Reading the interface of a minibinder against a DUF3240 protein

The starting design is a helical minibinder of 92 residues, set against a bacterial DUF3240 domain-containing protein. All structures and outcomes here, including effects on binding, are computational predictions rather than measurements.

Target sequence: MSTEQLLVLIAQNDIKDDIVDTLIELEFLSGFSLGNICGFSREHSHFNIKEQVEGYREFCKFEIMHPAAQQAALLTALALVCKHNPCRYWIMPIYQNGTLS

Starting binder sequence: GFTRLETASVRIAVRLERDAILDMLAASGLSPEEKRRLLEELAAEAIERLVAYAREKAPGISEEEARAAVRSYVEQNRRVFASYVREVLSSQ

The predicted pose of the binder on its target:
Amino acid sequence: MSTEQLLVLIAQNDIKDDIVDTLIELEFLSGFSLGNICGFSREHSHFNIKEQVEGYREFCKFEIMHPAAQQAALLTALALVCKHNPCRYWIMPIYQNGTLS
Amino acid sequence: GFTRLETASVRIAVRLERDAILDMLAASGLSPEEKRRLLEELAAEAIERLVAYAREKAPGISEEEARAAVRSYVEQNRRVFASYVREVLSSQ
């Protein structure tokens, strides 16, 4: 079992840059990945007209590998940026990690 | 100019100042008109703190450069969160 774990954060595109700013300031992070996704949500009140018809919304997904010892610091920083834009997240264990060359 | 890390630091500070002001206004019980006036006063004070903070983060930057950057980030932030700001200002 690795000492690192993976936080997955699903965020509205409106706060994407705020999340990036927050993450690049965290010195214990070596990096993160970011992607565009579409997701279903039962709460459609914030969807634009196209999303309301299709039932899917565009989000950005962050995958943030971090030391388990730093989980509280990471969550605290992300909670501040998500204060007015609540975001779903989950944390997954990492069996093994490294760099292939 | 700012490095990317200095930019991130200042933009985070802009967001934190916004949240503090909006939290205060939301809890105030003031009328919408009173909230708008108080927001203008608090924002002006926050800009001065942000300029000082920006110069602390990037000691070589001039006051003029720091002020221009802070105002740009504040305006960018306002565009992104305009609907939430209106919601706070319109409530009692």
């Amino acid at each position: 079992m690795s000492t690192e774990q993976l936080l997955v954060l699903i965020a509205q595109n409106d706060i994407k840059d705020d999340i990036v700013d927050t993450l690049i300031e965290l010195e214990f992070l070596s990096g993160f990945s970011l992607g565009n996704i579409c997701g279903f949500s039962r709460e459609h009140s914030h969807f634009n007209i196209k999303e309301q018809v299709e039932g899917y919304r565009e989000f950005c997904k962050f995958e943030i590998m971090h030391p388990a010892a730093q989980q509280a610091a990471l969550l605290t920083a992300l909670a501040l940026v998500c204060k007015h834009n609540p975001c779903r997240y989950w944390i997954m264990p990492i069996y093994q990690n490294g760099t292939l060359s | 100019g700012f490095t990317r890390l200095e930019t991130a630091s200042v933009r985070i500070a802009v967001r934190l100042e916004r949240d503090a002001i909006l939290d205060m206004l939301a809890a105030s019980g003031l009328s919408p008109e009173e909230k708008r006036r108080l927001l203008e006063e608090l924002a002006a004070e926050a800009i001065e703190r942000l300029v000082a903070y920006a110069r602390e983060k990037a000691p070589g930057i001039s006051e003029e450069e720091a002020r221009a950057a802070v105002r740009s980030y504040v305006e960018q932030n306002r565009r992104v969160f305009a609907s939430y700001v209106r919601e706070v200002l319109s409530s009692q």

The binder's first helix lies along an acidic target helix. Its Arg4 and Arg11 form salt bridges with target Asp21, its Leu5 and Ala8 touch target Ile24, and its Ser9 hydrogen-bonds to target Glu25. Further along, binder Arg15 reaches target Thr22, Leu80 and Val81, and binder Asp23 pairs with target Lys83. The third helix rests on target loops at Asp14, Ile15 and His84. Changes are always in the binder, and each mutant is compared with the reference, the best design so far.

What does Arg4Leu/Arg15Glu do to the starting design? It ranks far lower, and no reliable pose emerges. Leucine cannot keep Arg4's salt bridge to target Asp21, while glutamate brings negative charge to an acidic surface. Either could be responsible.

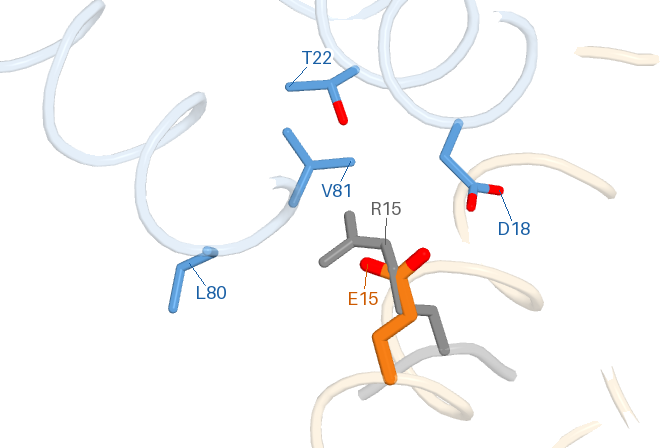
Arg15Glu overlaid on the reference pose near target Asp18, Thr22, Leu80 and Val81, with the old side chain gray, the new one orange and target residues blue. In every panel, a dashed line is a polar contact in that particular model; the text goes by what most predictions agree on, which may be fewer bonds.

How does Ala8Ile/Arg15Lys/Phe81Met/Tyr84His fare? The calculation strongly disfavors it and cannot place the binder with confidence. Lysine keeps the charge at position 15 but lacks arginine's broad hydrogen-bonding tip. However, the side chains touching target Ile24, Ile15 and His84 also change, so the blame cannot be assigned.

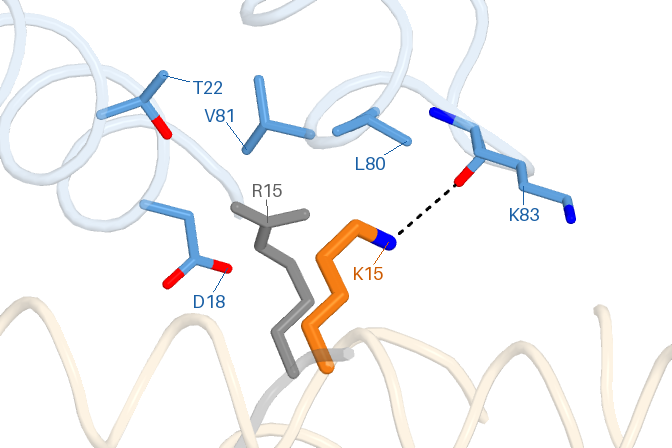
Arg15Lys beside target Asp18, Thr22, Leu80, Val81 and Lys83.

And Leu5Gly/Ala8Met/Arg11Lys/Arg15Asp? This mutant ranks lower, with an uncertain pose. Glycine removes the side chain that lay on target Ile24 and tends to loosen helices, and both arginines, previously bonded to target Asp21 and Thr22, are replaced. The contacts do not explain why the drop is milder here.

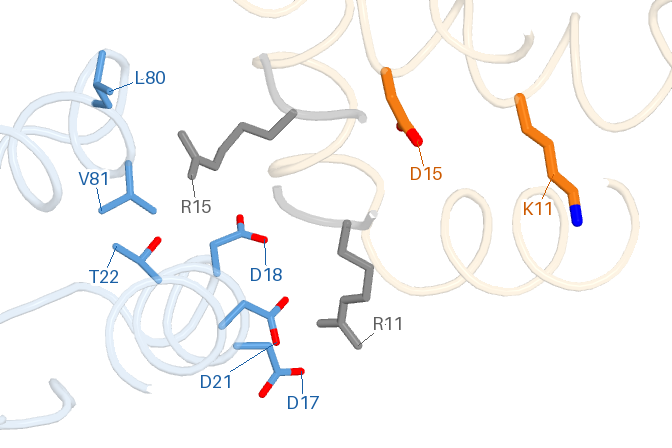
Arg15Asp and Arg11Lys overlaid on the reference pose near target Asp18, Asp21 and Thr22.

What happens with Ser9Arg alone? The modelled interface improves, and this becomes the reference. Serine's hydrogen bonds to target Glu25 give way to arginine resting against that residue. No salt bridge appears, but a long, positive side chain plausibly suits the acidic surroundings.

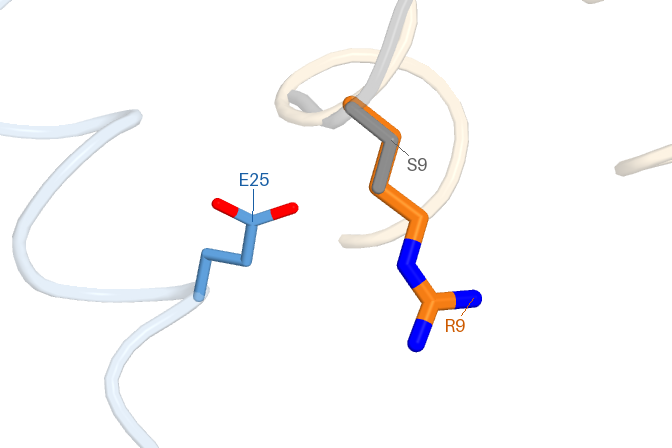
Ser9Arg beside target Glu25.

Does Asn77Gln, on the third helix, make a difference? The ranking is essentially unchanged, so the reference stays. Asparagine had no lasting target contact, whereas the longer glutamine hydrogen-bonds to target Asp18. Meanwhile binder Asp19 loses a hydrogen bond to target His84, which may offset the gain.

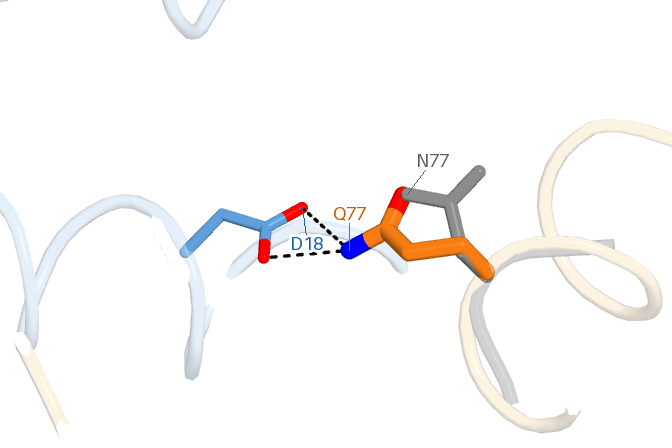
Asn77Gln beside target Asp18.

What about Arg15Val by itself? It ranks much lower and yields no dependable pose. Arginine hydrogen-bonded to target Thr22 and the Leu80 backbone while leaning on Val81. Valine has neither the reach nor the polar tip, and this time the loss traces to position 15 alone.

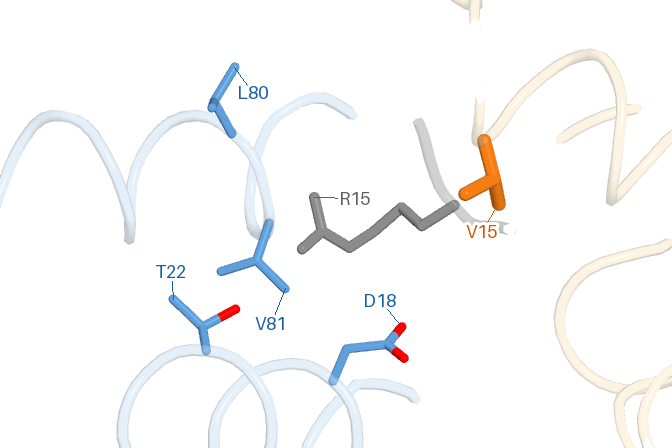
Arg15Val overlaid on the reference pose near target Thr22, Leu80 and Val81.

Where does Arg4Leu/Asp23Asn land? It is heavily disfavored by the calculation, and its placement is unresolved. The changes remove the charges that paired with target Asp21 and Lys83, at opposite ends of the contact surface. Those pairs may help hold the helix in register.

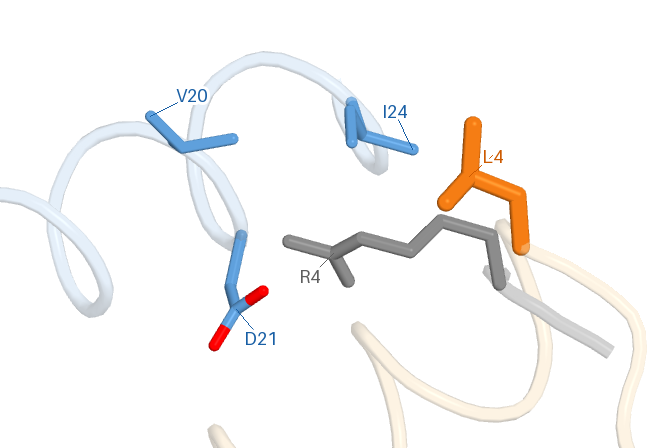
Arg4Leu beside target Val20, Asp21 and Ile24.

How does Arg15Tyr compare? The modelled interface deteriorates sharply, leaving no trustworthy pose. Tyrosine offers size and a hydroxyl, but a rigid, neutral ring apparently cannot reproduce arginine's bonds to target Thr22 and Leu80.

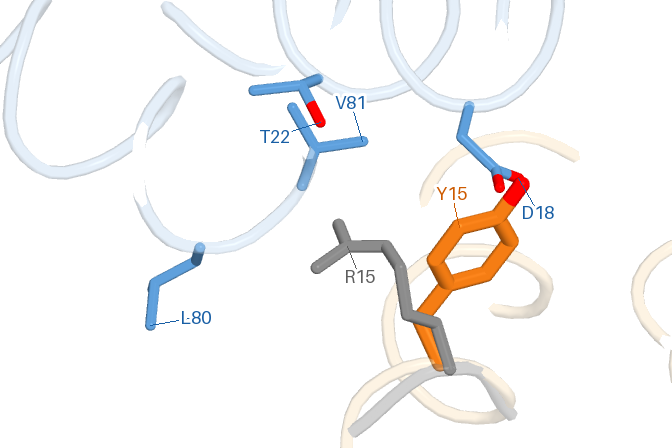
Arg15Tyr overlaid on the reference pose near target Thr22, Leu80 and Val81.

What follows from Asp19Tyr, one helical turn along? The mutant ranks far below the reference. Aspartate's hydrogen bond to target His84 is replaced by a ring lying against target Lys83 and His84, and binder Arg15, Leu16 and Val80 gain contacts too. Extra contact is therefore no guarantee. The ring may be too bulky here, though the contacts do not establish that.

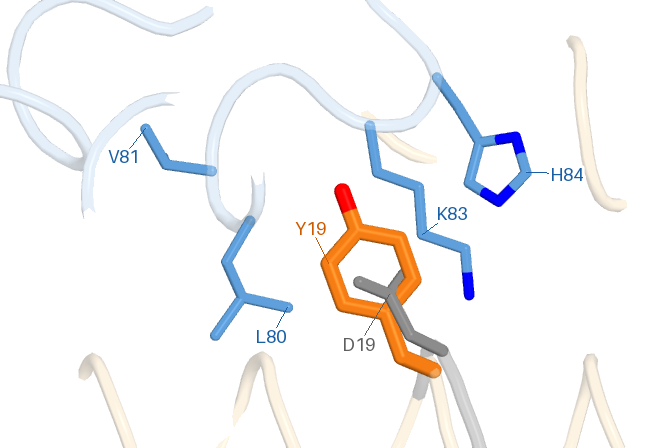
Asp19Tyr beside target Leu80, Val81, Lys83 and His84.

What does Leu5Tyr/Lys57Glu/Gln76Lys/Asn77Gln bring? The calculation favors it, and all four changes carry forward. Tyr5 rests on target Ile24, which leucine was by now only grazing, and Gln77 hydrogen-bonds to target Asp18. Glu57 and Lys76 make no persistent contact. Binder Arg9 gains a salt bridge to target Glu25, and binder Arg15 shifts from target Thr22 and Val81 toward Asp18. Asn77Gln was neutral alone, so the gain probably involves the other changes, but none can be singled out.

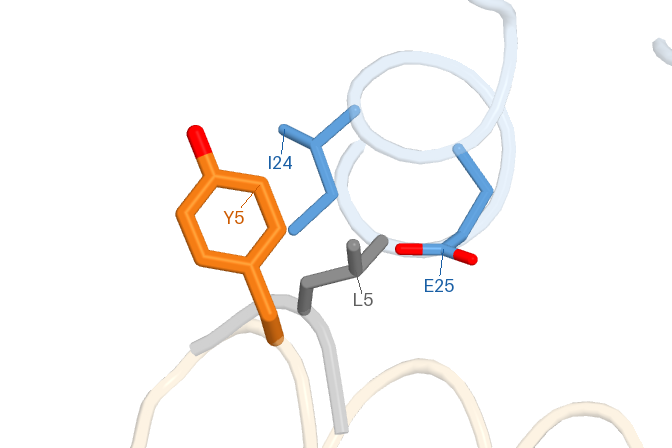
Leu5Tyr beside target Ile24 and Glu25.

On this new reference, what does Arg15Phe do? It ranks far lower, with no settled pose. In the reference, arginine now forms salt bridges with target Asp18 and Asp21 and a hydrogen bond to the Asp18 backbone. A phenyl ring can supply none of these.

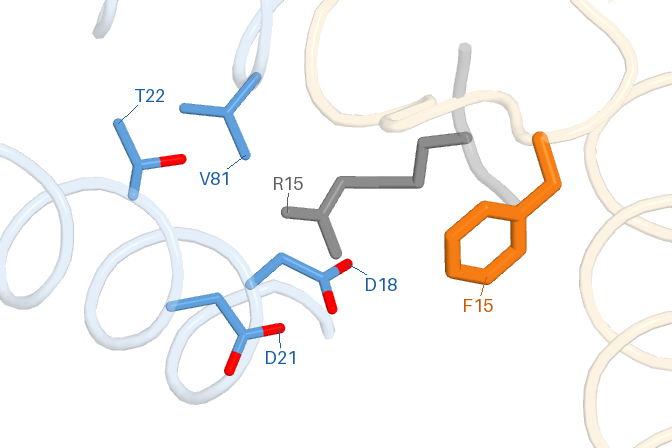
Arg15Phe overlaid on the reference pose near target Asp18 and Asp21.

And the pair Arg4Lys/Arg15Leu? The calculation strongly disfavors it, and the pose is again uncertain. Arg4 bonded to target Asp21 and the Asp17 backbone, which lysine might partly imitate. Leucine, though, cannot pair with either of Arg15's aspartate partners. That loss could suffice, so we learn little about lysine at position 4.

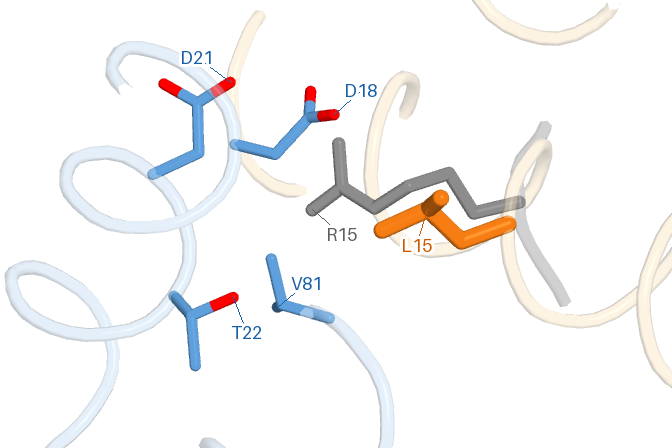
Arg15Leu beside target Asp18, Asp21, Thr22 and Val81.

What is the effect of Arg4Tyr? The modelled interface deteriorates greatly. Tyrosine still lies on target Ile24, but the bonds to target Asp21 and Asp17 are gone, and binder Arg15 also loses its salt bridge to Asp21. A new pairing of binder Asp19 with target Lys83 does not compensate. Position 4 seems to need its polar, charged tip as well as packing.

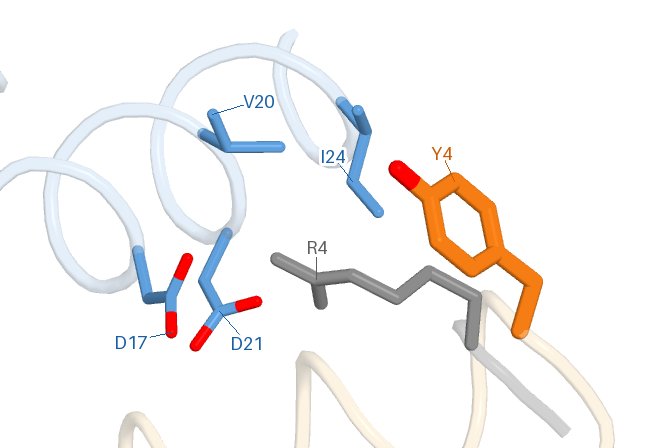
Arg4Tyr beside target Asp17, Val20, Asp21 and Ile24.

How does the design respond to Arg11Asp? It drops far down the ranking. The salt bridge to target Asp21 is replaced by a negative charge close to target Asp18 and Asp21, and binder Arg15 lets go of Asp18. Repulsion probably adds to the cost of the lost pairing.

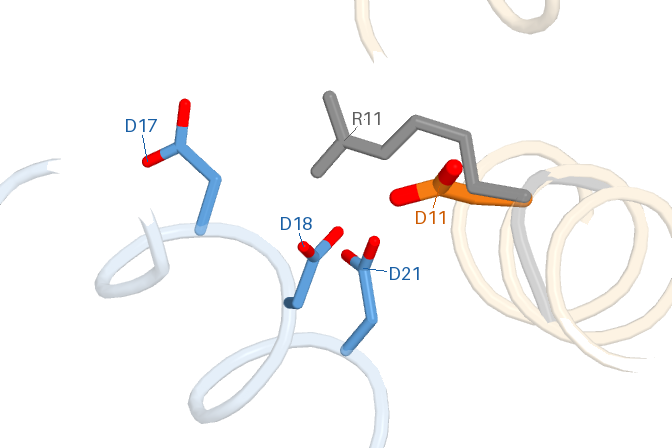
Arg11Asp beside target Asp17, Asp18 and Asp21.

What if the change is Arg11Tyr? This too is heavily disfavored, and no convincing pose is found. Tyrosine brings no negative charge, yet it cannot form the salt bridge to target Asp21. Simply avoiding repulsion appears insufficient.

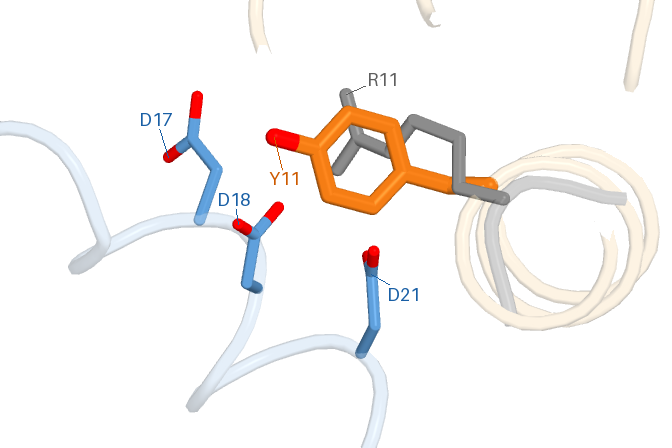
Arg11Tyr overlaid on the reference pose near target Asp17, Asp18 and Asp21.

How does Arg15Val behave in the present reference? Once more it ranks far lower, without a reliable pose. Arginine's partners have shifted to target Asp18 and Asp21, but a short hydrocarbon side chain seems no better suited to them.

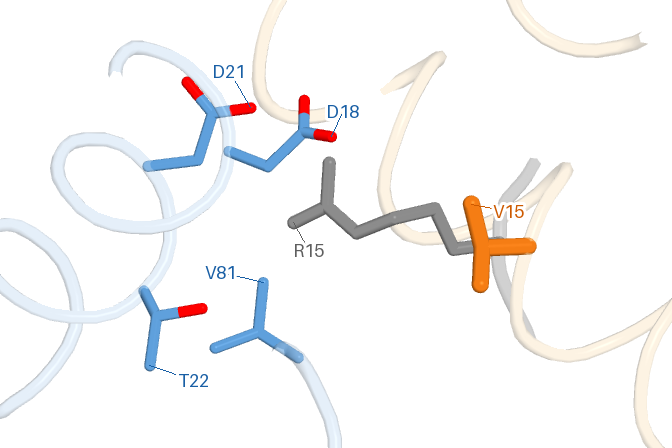
Arg15Val overlaid on the reference pose near target Asp18 and Asp21.

What comes of Asp19Val/Tyr73Trp? The mutant ranks higher and becomes the reference. Valine, like the aspartate in the previous reference, only brushes the target, while tryptophan gives up Tyr73's hydrogen bond to target Asp18. The gains lie elsewhere: binder Asp23 bonds to target His84, binder Lys76 to the target Asp14 backbone, and binder Arg15 returns to target Val81, though it loses its Asp21 salt bridge. The benefit may be indirect, and neither change can claim it alone.

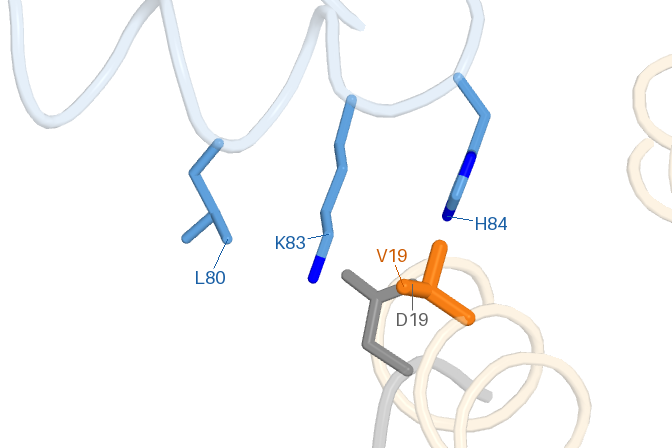
Asp19Val beside target Leu80, Lys83 and His84.

What does Arg9Lys/Gln77Lys/Arg78Glu/Phe81Asn produce? The modelled interface deteriorates severely. The lysines form salt bridges with target Glu25 and Asp18, and position 78 stays out of contact. But Asn81 abandons phenylalanine's packing on target His84, and binder Arg15, Leu16 and Asp23 lose interactions with target Asp18, Leu80 and His84, respectively. These losses plausibly outweigh the new charge pairs.

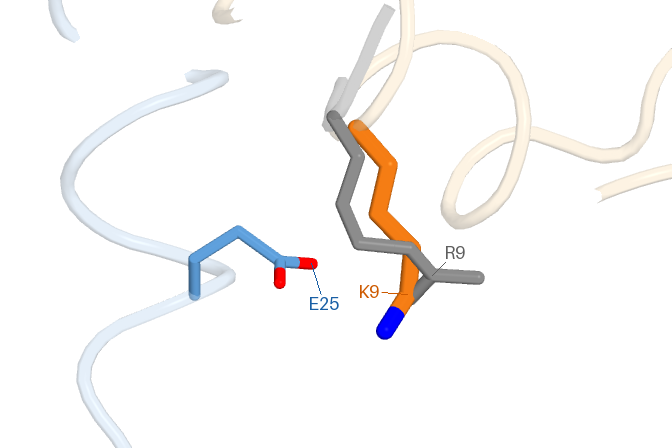
Arg9Lys beside target Glu25.

The best design overall carries Leu5Tyr/Ser9Arg/Asp19Val/Lys57Glu/Tyr73Trp/Gln76Lys/Asn77Gln. It ranks far higher than the start, and its interface is predicted with confidence.

Final binder sequence: GFTRYETARVRIAVRLERVAILDMLAASGLSPEEKRRLLEELAAEAIERLVAYAREEAPGISEEEARAAVRSWVEKQRRVFASYVREVLSSQ

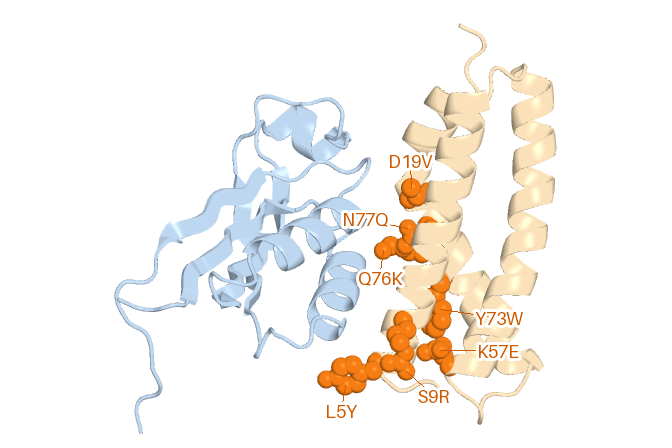
The final complex, with the target pale blue, the binder pale orange and side chains that differ from the start as orange spheres.

So what does this target want? The predictions favor arginine at binder positions 4, 11 and 15, facing the acidic patch around target Asp18 and Asp21, where every replacement tried on its own ranks far lower. In the final model, Arg15 also hydrogen-bonds to target Asn85 and the Val81 backbone. At binder position 9, arginine is preferred to serine beside target Glu25.

Around these charges, with less direct evidence, the favored design uses Tyr5, Ala8 and Ile12 to cover target Ile24 and Asp21, and Leu16 to meet target Leu80. Its Lys76 and Gln77 offer polar tips to target Asp18, its Asp23 pairs with target Lys83, and its aromatic Phe81 and Tyr84 lie against target His84. The predictions argue against acidic or uncharged substitutes for the three central arginines, against a bulky ring at binder position 19, and against adding new contacts at the expense of established ones.